The target is a putative exodeoxyribonuclease VII small subunit from Pseudomonas: MSSDVRATYEENAAFIKATVERLERGEVSIDELESIAAQMSQSFQFCQDRLAKTRQVVAETMKQAAPASDC

The starting binder is a nanobody of 113 residues: QVQLQESGGGLVQAGGSLRLSCAASGNSFSMILLGWYRQAPGKEREFVAAITLRGTPMYADSVKGRFTISRDNAKNTVYLQMNSLKPEDTAVYYCASMSSGYWGQGTQVTVSS

Predicted complex (target, then binder):
């Protein structure tokens, strides 16, 4: 039961990889090109947003776990 | 952060040639699909050519046979060789990272008759 919308990091990363392979094999027409490029950009932005949120959560966790300065 | 810097534009007579360059920098994703768009006065920006990381080119019908896109991955630079130029090729030419949605500031190409 996979969603029709790319909802996870793994789905978006897989879409980017598969789309790059289609482009390299010449399987994308000029008519599709801008739509496919926009979709890759959306998937990339999704992945970047997830990484930024993960980085922020890690940074906040490390603040809580690490004393500010051990005196 | 993606940065794209075009150069090589200018004024040329019809039938002449120009070579545009685009120095690209950024993450690996932004280098996957690079290309050129152009915008003539009063017209919408239009696709000209694109090239994949492995060098597979794609061209708009209006430029096929006259323009050649290439890239040098060691220099992260994309080239557009424009031959047999016509006055209708007059436009601002934009380098683009199509995979990331970023664009350069453009370089003017003017083809006089």
């Amino acid at each position: 039961m996979s969603s029709d919308v790319r909802a996870t990091y793994e789905e978006n990363a897989a879409f980017i990889k598969a789309t790059v392979e289609r482009l390299e094999r010449g399987e994308v027409s000029i008519d599709e090109l801008e739509s496919i490029a926009a979709q890759m950009s959306q998937s990339f932005q999704f992945c970047q947003d997830r990484l930024a949120k993960t980085r922020q959560v890690v940074a906040e966790t490390m603040k809580q776990a690490a004393p500010a300065s051990d005196c | 952060q993606v940065q794209l810097q075009e150069s090589g534009g200018g004024l040329v007579q019809a039938g002449g040639s120009l070579r545009l360059s685009c120095a690209a920098s950024g993450n690996s994703f932004s280098m996957i699909l690079l290309g050129w768009y152009r915008q003539a006065p009063g017209k919408e920006r239009e696709f000209v050519a694109a090239i994949t990381l492995r060098g597979t080119p794609m061209y708009a019908d209006s430029v096929k046979g006259r323009f050649t896109i290439s890239r040098d991955n060691a220099k992260n630079t994309v080239y557009l060789q424009m031959n047999s130029l016509k006055p209708e090729d007059t436009a601002v030419y934009y380098c683009a990272s199509m995979s990331s949605g970023y664009w350069g500031q453009g370089t003017q190409v003017t083809v006089s008759s």

The site is mostly helical. It includes hydrophobic target residues (I16, V20, L23, I30, L33, A37, M40 and F44), the acidic E24 and E34, and a loop containing G26, V28 and S29. All three of the binder's CDR loops touch it, as do framework residues Y37 and F47. Numbering is sequential along each chain, with no antibody scheme applied.

Every structure and outcome here is computed, and none has been tested by experiment. Each variant carries mutations in the binder and is compared with the parent, the best design up to that point.

In CDR2, the binder's T52 rests against target L23 and E24 and hydrogen-bonds to E24, while Y59 grazes target I30. Does T52Q/Y59F bind better or worse than the parent? Worse, by prediction. Q52 hardly reaches either partner, and binder residues 53, 54 and 56 all lose their hydrogen bonds to target E24, although S99 gains a backbone bond to target S41. The longer glutamine may unsettle the loop's hold on E24, but the mutations are not separated here.

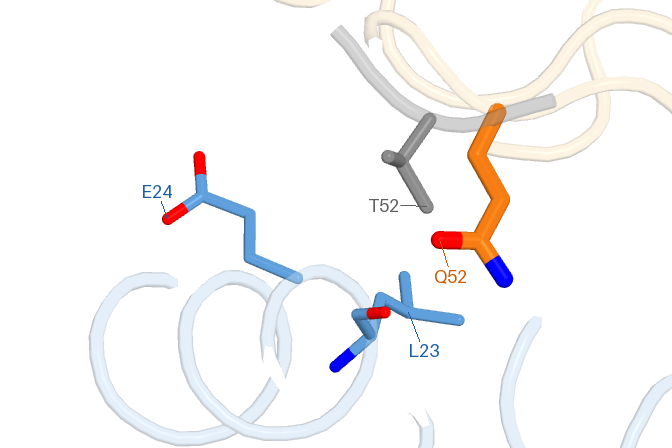
T52Q beside target L23 and E24, with the old side chain gray, the new one orange and target residues blue. Only one of the repeated predictions is pictured each time, with dashes for its possible hydrogen bonds; the description keeps to bonds found in a majority of the models.

The binder's I32, in CDR1, contacts target V20, and R54 lies against target E24, bonding to it through the backbone. What does I32V/R54K do to affinity? It lowers the predicted affinity. Both new residues keep those contacts, but the binder's T56 loses its hydrogen bond to the backbone of target E24. Either conservative change might shift the fit enough to matter.

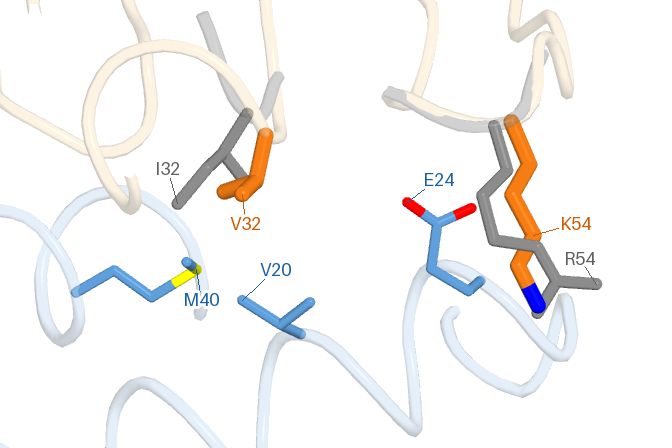
R54K and I32V with target V20, E24 and M40.

The binder's N27 only brushes target F44, whereas R54 sits on target E24. Does N27D/R54H hurt binding? Yes, predicted binding suffers. The variant cannot be placed on the target with confidence, so there are no reliable contacts to read. Removing a positive charge near E24 is a possible cause, though N27D cannot be excluded.

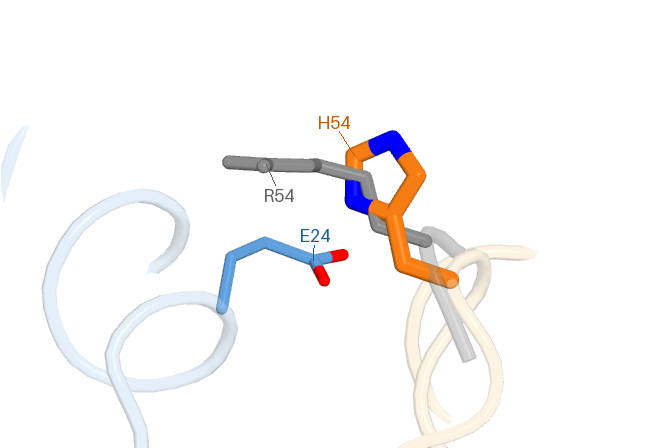
R54H with target E24.

In CDR2, the binder's T56 hydrogen-bonds to the backbone of target E24. How should T56R rank against the parent? Above it in predicted binding, so T56R is carried forward. R56 lies across target E24, R25 and G26. A longer side chain probably helps by reaching over the end of this helix toward the adjoining loop.

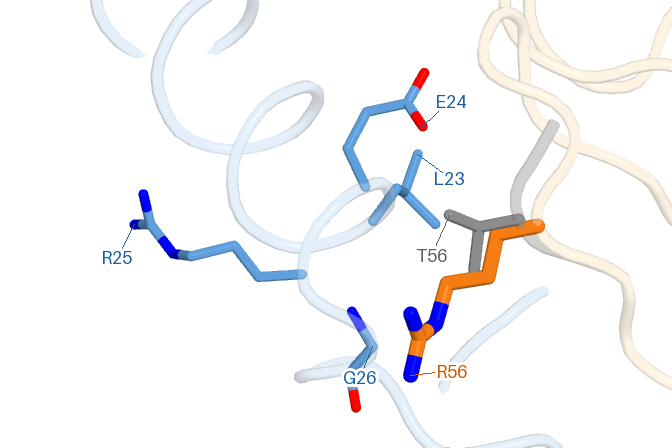
T56R with target L23, E24, R25 and G26.

With the binder's R56 spanning target E24, R25 and G26, does R56L bind better or worse? Neither: the two look about equal in the model, and the parent stays. L56 makes only glancing contact with target L23, E24 and G26. This suggests that neither arginine's charge nor its particular contacts are essential, and leaves the reason for its advantage over threonine uncertain.

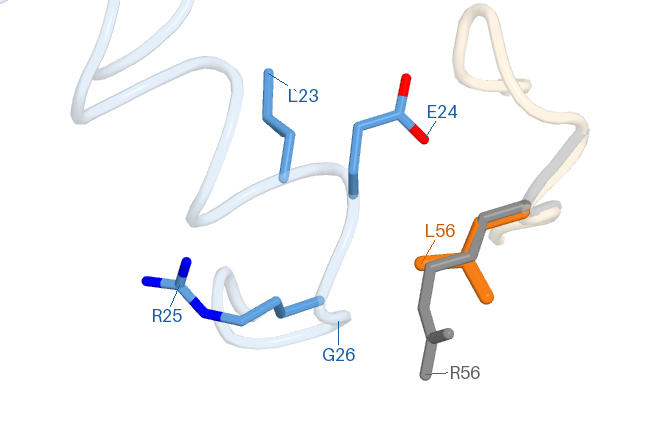
R56L with target L23, E24, R25 and G26.

The binder's Y59 skims target I30. What does Y59F alone do to affinity? Nothing meaningful, as predicted affinity holds steady. F59 skims I30 in the same way, so the hydroxyl seems dispensable. That points to T52Q as the likelier cause of the loss in T52Q/Y59F, although the parent has since changed.

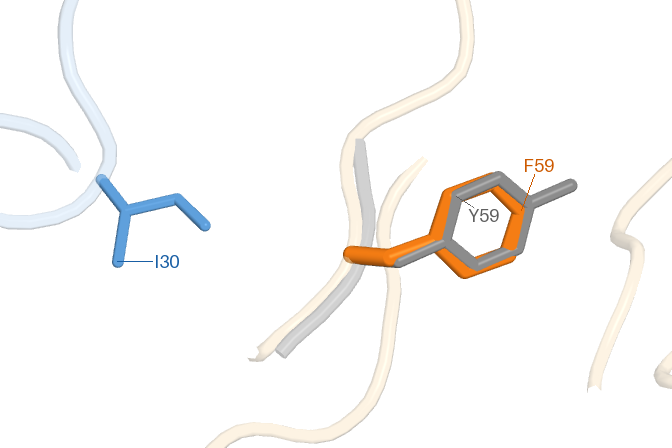
Y59F with target I30.

Does Y59M, which replaces the whole ring at that faint contact with target I30, hurt binding? No, modelled binding is essentially unchanged. M59 is just as marginal a partner for I30. The position probably lies too far out for aromatic character to count.

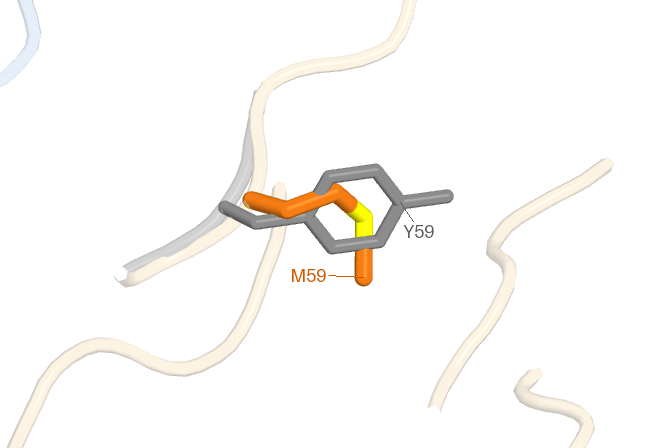
Y59M, with no target residue near enough to be drawn.

The binder's L53, in CDR2, makes a backbone hydrogen bond to target E24. How should L53M rank against the parent? Level with it in the prediction, and the parent is kept. M53 makes the same bond. Since the contact uses the main chain, one hydrophobic side chain can presumably stand in for another.

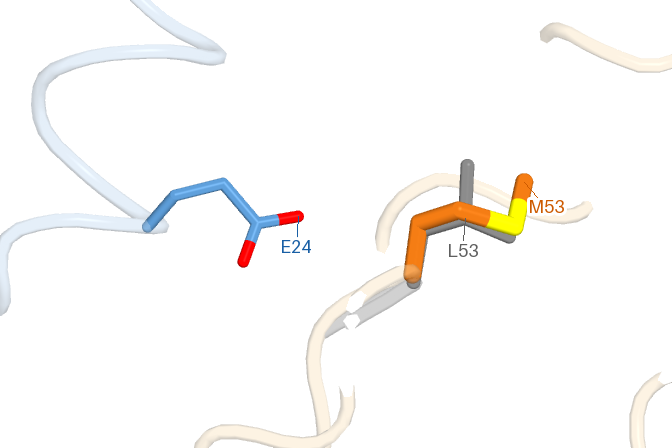
L53M with target E24.

Further along CDR2 from L53 and its bond to target E24, the binder's M58 sits on target I30 and L33. Does L53K/M58D bind better or worse? Far worse, by prediction. K53 keeps the backbone bond and D58 still meets I30 and L33, but the binder's own L33 loses contact with target L23. Pressing a carboxylate against hydrophobic side chains strips it of water without supplying a partner. That makes M58D the main suspect, though L53K may contribute.

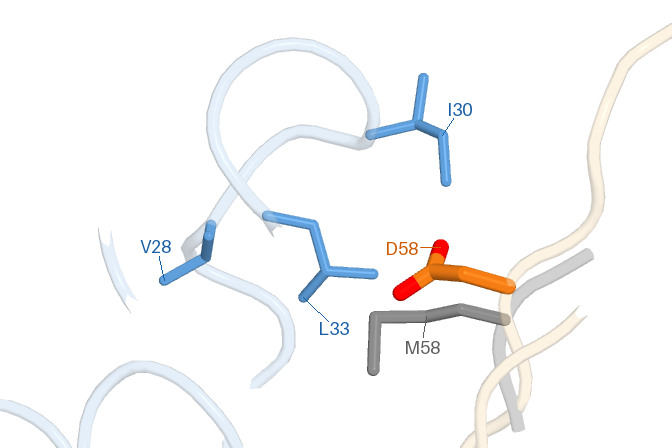
M58D with target V28, I30 and L33.

The binder's M58 contacts target I30 and L33, and S99, in CDR3, lightly touches target A37, M40 and S41. What does M58W/S99L do to affinity? It raises the predicted affinity, and this variant becomes the parent.

W58 covers target L23, I30 and L33 and hydrogen-bonds to the backbone of target V28. L99 settles on target A37 and M40, with a backbone bond to target S41. Meanwhile, the binder's L33 leaves target L23, and R56 stops resting on target E24. Both mutations put more nonpolar surface against hydrophobic patches, which plausibly explains the gain, but neither can be credited alone.

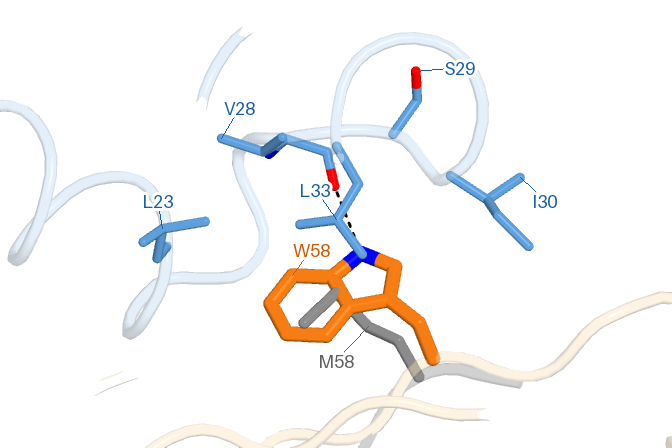
M58W with target L23, V28, S29, I30 and L33.

In CDR1, the binder's F29 nestles among target I16, M40, S41 and F44. Does F29L hurt binding? Yes, the predicted loss is large. L29 retains only the contact with F44. Leucine is hydrophobic too, so greasiness is apparently not enough: the broad, flat ring seems necessary to bridge these residues.

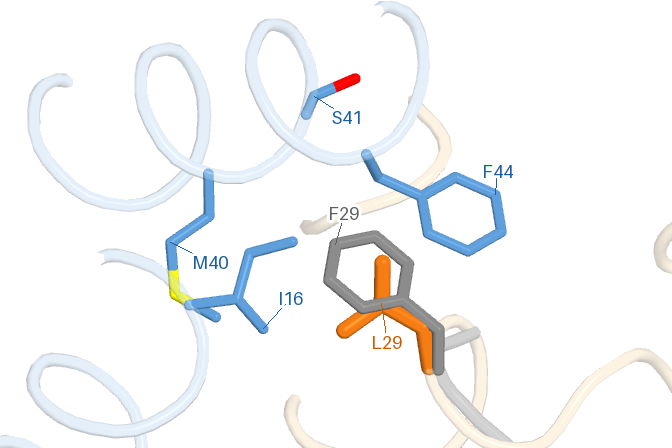
F29L with target I16, M40, S41 and F44.

The binder's R54 holds target E24, while W58 covers target L23, I30 and L33 and bonds to the backbone of target V28. How should R54Y/W58I rank against the parent? Far below it in predicted binding. Y54 preserves the E24 contacts, and R56 leans on E24 again, but I58 reaches only target L33. The shrunken footprint at 58 is the likeliest cause, although losing the charge at 54 could add to it.

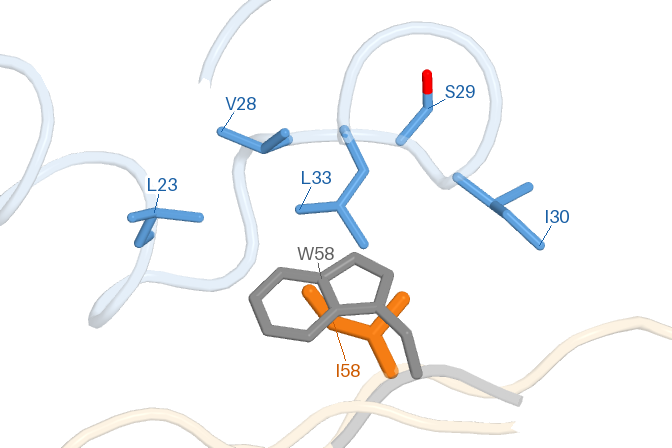
W58I with target L23, V28, S29, I30 and L33.

Back in CDR1, the binder's N27 grazes target F44 and I32 lies on target V20. Does N27E/I32K bind better or worse? Neither: computed binding is about equal, so the parent stands. E27 still grazes F44, and K32 still lies on V20. Lysine's hydrocarbon stem may supply that contact while its charged tip stays in water.

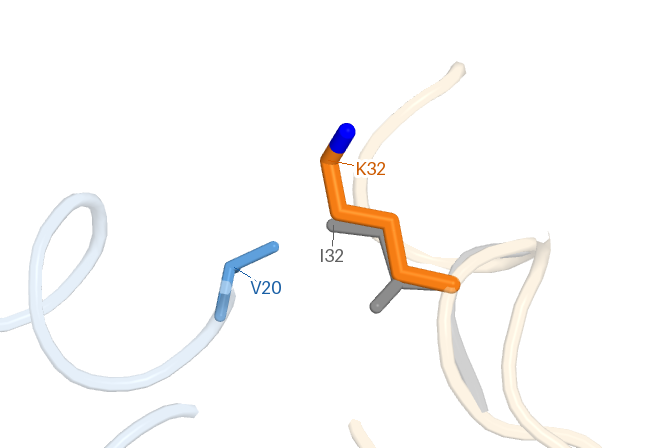
I32K with target V20.

The binder's L99 rests on target A37 and M40 and makes a backbone bond to target S41. What does L99Y do to affinity? It sharply lowers the predicted affinity. Y99 keeps all these contacts and also presses on S41, so the contacts alone do not explain the drop. The rigid ring may be too bulky here, or its hydroxyl poorly accommodated.

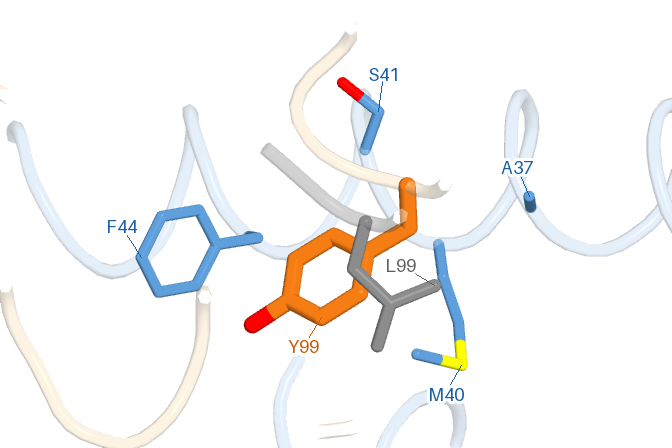
L99Y with target A37, M40, S41 and F44.

The binder's N27 sits at the edge of target F44, and F29 contacts target I16, M40, S41 and F44. Does N27I/F29Y hurt binding? Yes, binding is expected to weaken. I27 just brushes target Q48, and Y29 keeps only F44. The added hydroxyl may prevent the ring from seating in this largely nonpolar patch, though N27I could share the blame.

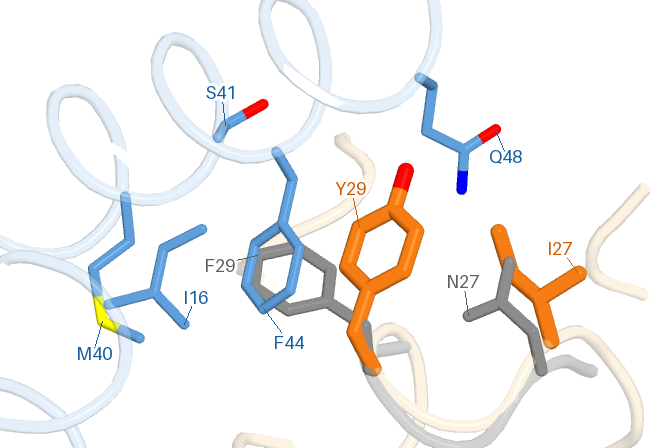
F29Y and N27I with target I16, M40, S41, F44 and Q48.

With the binder's F29 in that same patch and R54 on target E24, how should F29H/R54K rank against the parent? Far below it in the prediction. K54 maintains the E24 contacts, but H29 retains only target F44, just as leucine and tyrosine did. A smaller, more polar ring probably suits the patch poorly. R54K also appeared in an earlier variant that lost ground, so it may contribute.

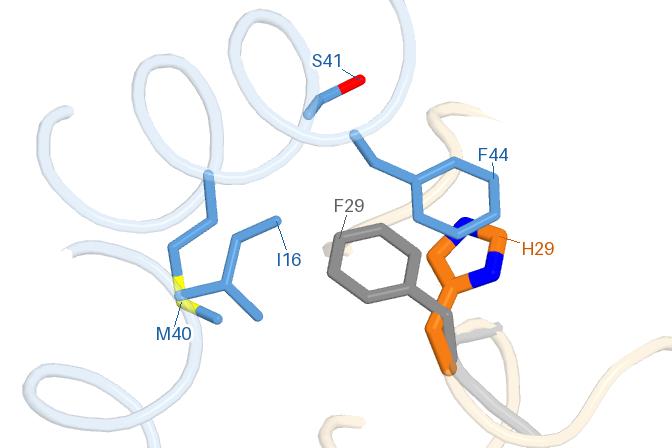
F29H with target I16, M40, S41 and F44.

In CDR2, the binder's G55 makes only a faint contact with target E24. Does G55N bind better or worse? Neither, according to the model, and it is not adopted. N55 has no consistent contact with the target. Asparagine can take many of the turn conformations that glycine allows, which may let the loop keep its shape.

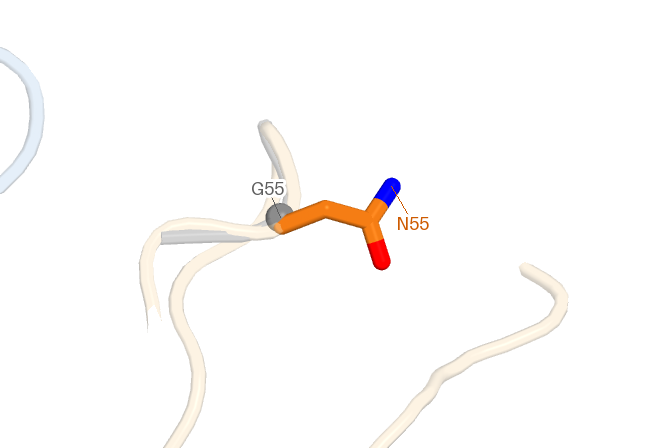
G55N, with no target residue near enough to be drawn.

The binder's A50 and Y59, both in CDR2, lightly touch target L33 and I30 respectively. What does A50M/Y59L do to affinity? Predicted affinity holds steady, and the parent remains. M50 now presses on target L33, while L59 stays peripheral. The binder's L33 switches from target L33 to L23, and M98 gains target E34 and A37. Binder Y37 no longer lies against target E34. The contacts seem to be redistributed without a net benefit.

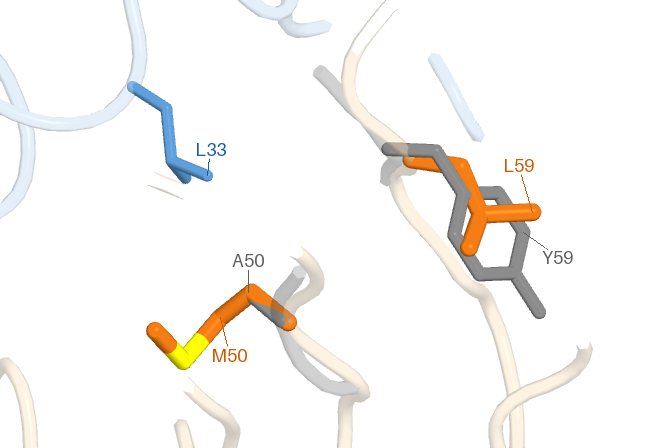
A50M and Y59L with target L33.

The binder's R56 now bonds to the backbone of target E24 and touches target G26, while W58 covers target L23, I30 and L33 and bonds to target V28. Does R56Y/W58Y hurt binding? No, predicted binding is essentially unchanged, and the parent is retained.

Y56 lies across target E24, R25 and G26. Y58 contacts target L23 and L33 and hydrogen-bonds to the backbone of L23, while the binder's L33 loses target L33. Another aromatic ring with a hydrogen-bond donor can apparently do tryptophan's job, at least alongside Y56.

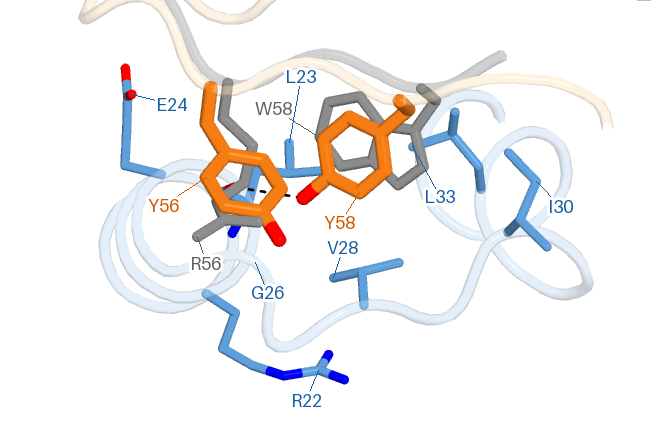
W58Y and R56Y with target R22, L23, E24, G26, V28, I30 and L33.

The best design overall carries T56R/M58W/S99L. It is predicted to bind far better than the starting nanobody, with a confidently modelled interface: QVQLQESGGGLVQAGGSLRLSCAASGNSFSMILLGWYRQAPGKEREFVAAITLRGRPWYADSVKGRFTISRDNAKNTVYLQMNSLKPEDTAVYYCASMLSGYWGQGTQVTVSS

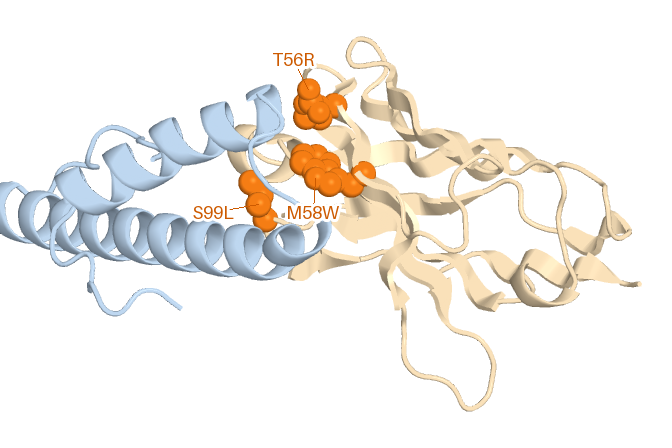
The final complex, with the target pale blue, the binder pale orange and the side chains that differ from the start as orange spheres.

For this target, the predictions favor hydrophobic side chains of the right shape, together with a CDR2 loop that hydrogen-bonds to target E24. Binder position 29 wants phenylalanine against target I16, M40, S41 and F44. Position 58 favors tryptophan, or possibly tyrosine, over target L23 and L33. Leucine suits position 99, against target A37 and M40.

Around target E24, the predictions favor keeping the binder's T52 and R54, although neither was changed alone. At position 56, arginine does better than threonine, and leucine is comparable to arginine. The binder's Y37 bonds to target E34, F47 contacts target I30 and L33, and L33 and M98 both meet target L33, but these four were never varied.

Binder positions 27, 32, 50, 53, 55 and 59 each accept at least one substitution without a predicted gain or loss. The clearest mutations to avoid are F29L and L99Y. On the evidence of paired mutations, the predictions also argue against polar rings at 29, glutamine at 52, and aspartate or isoleucine at 58.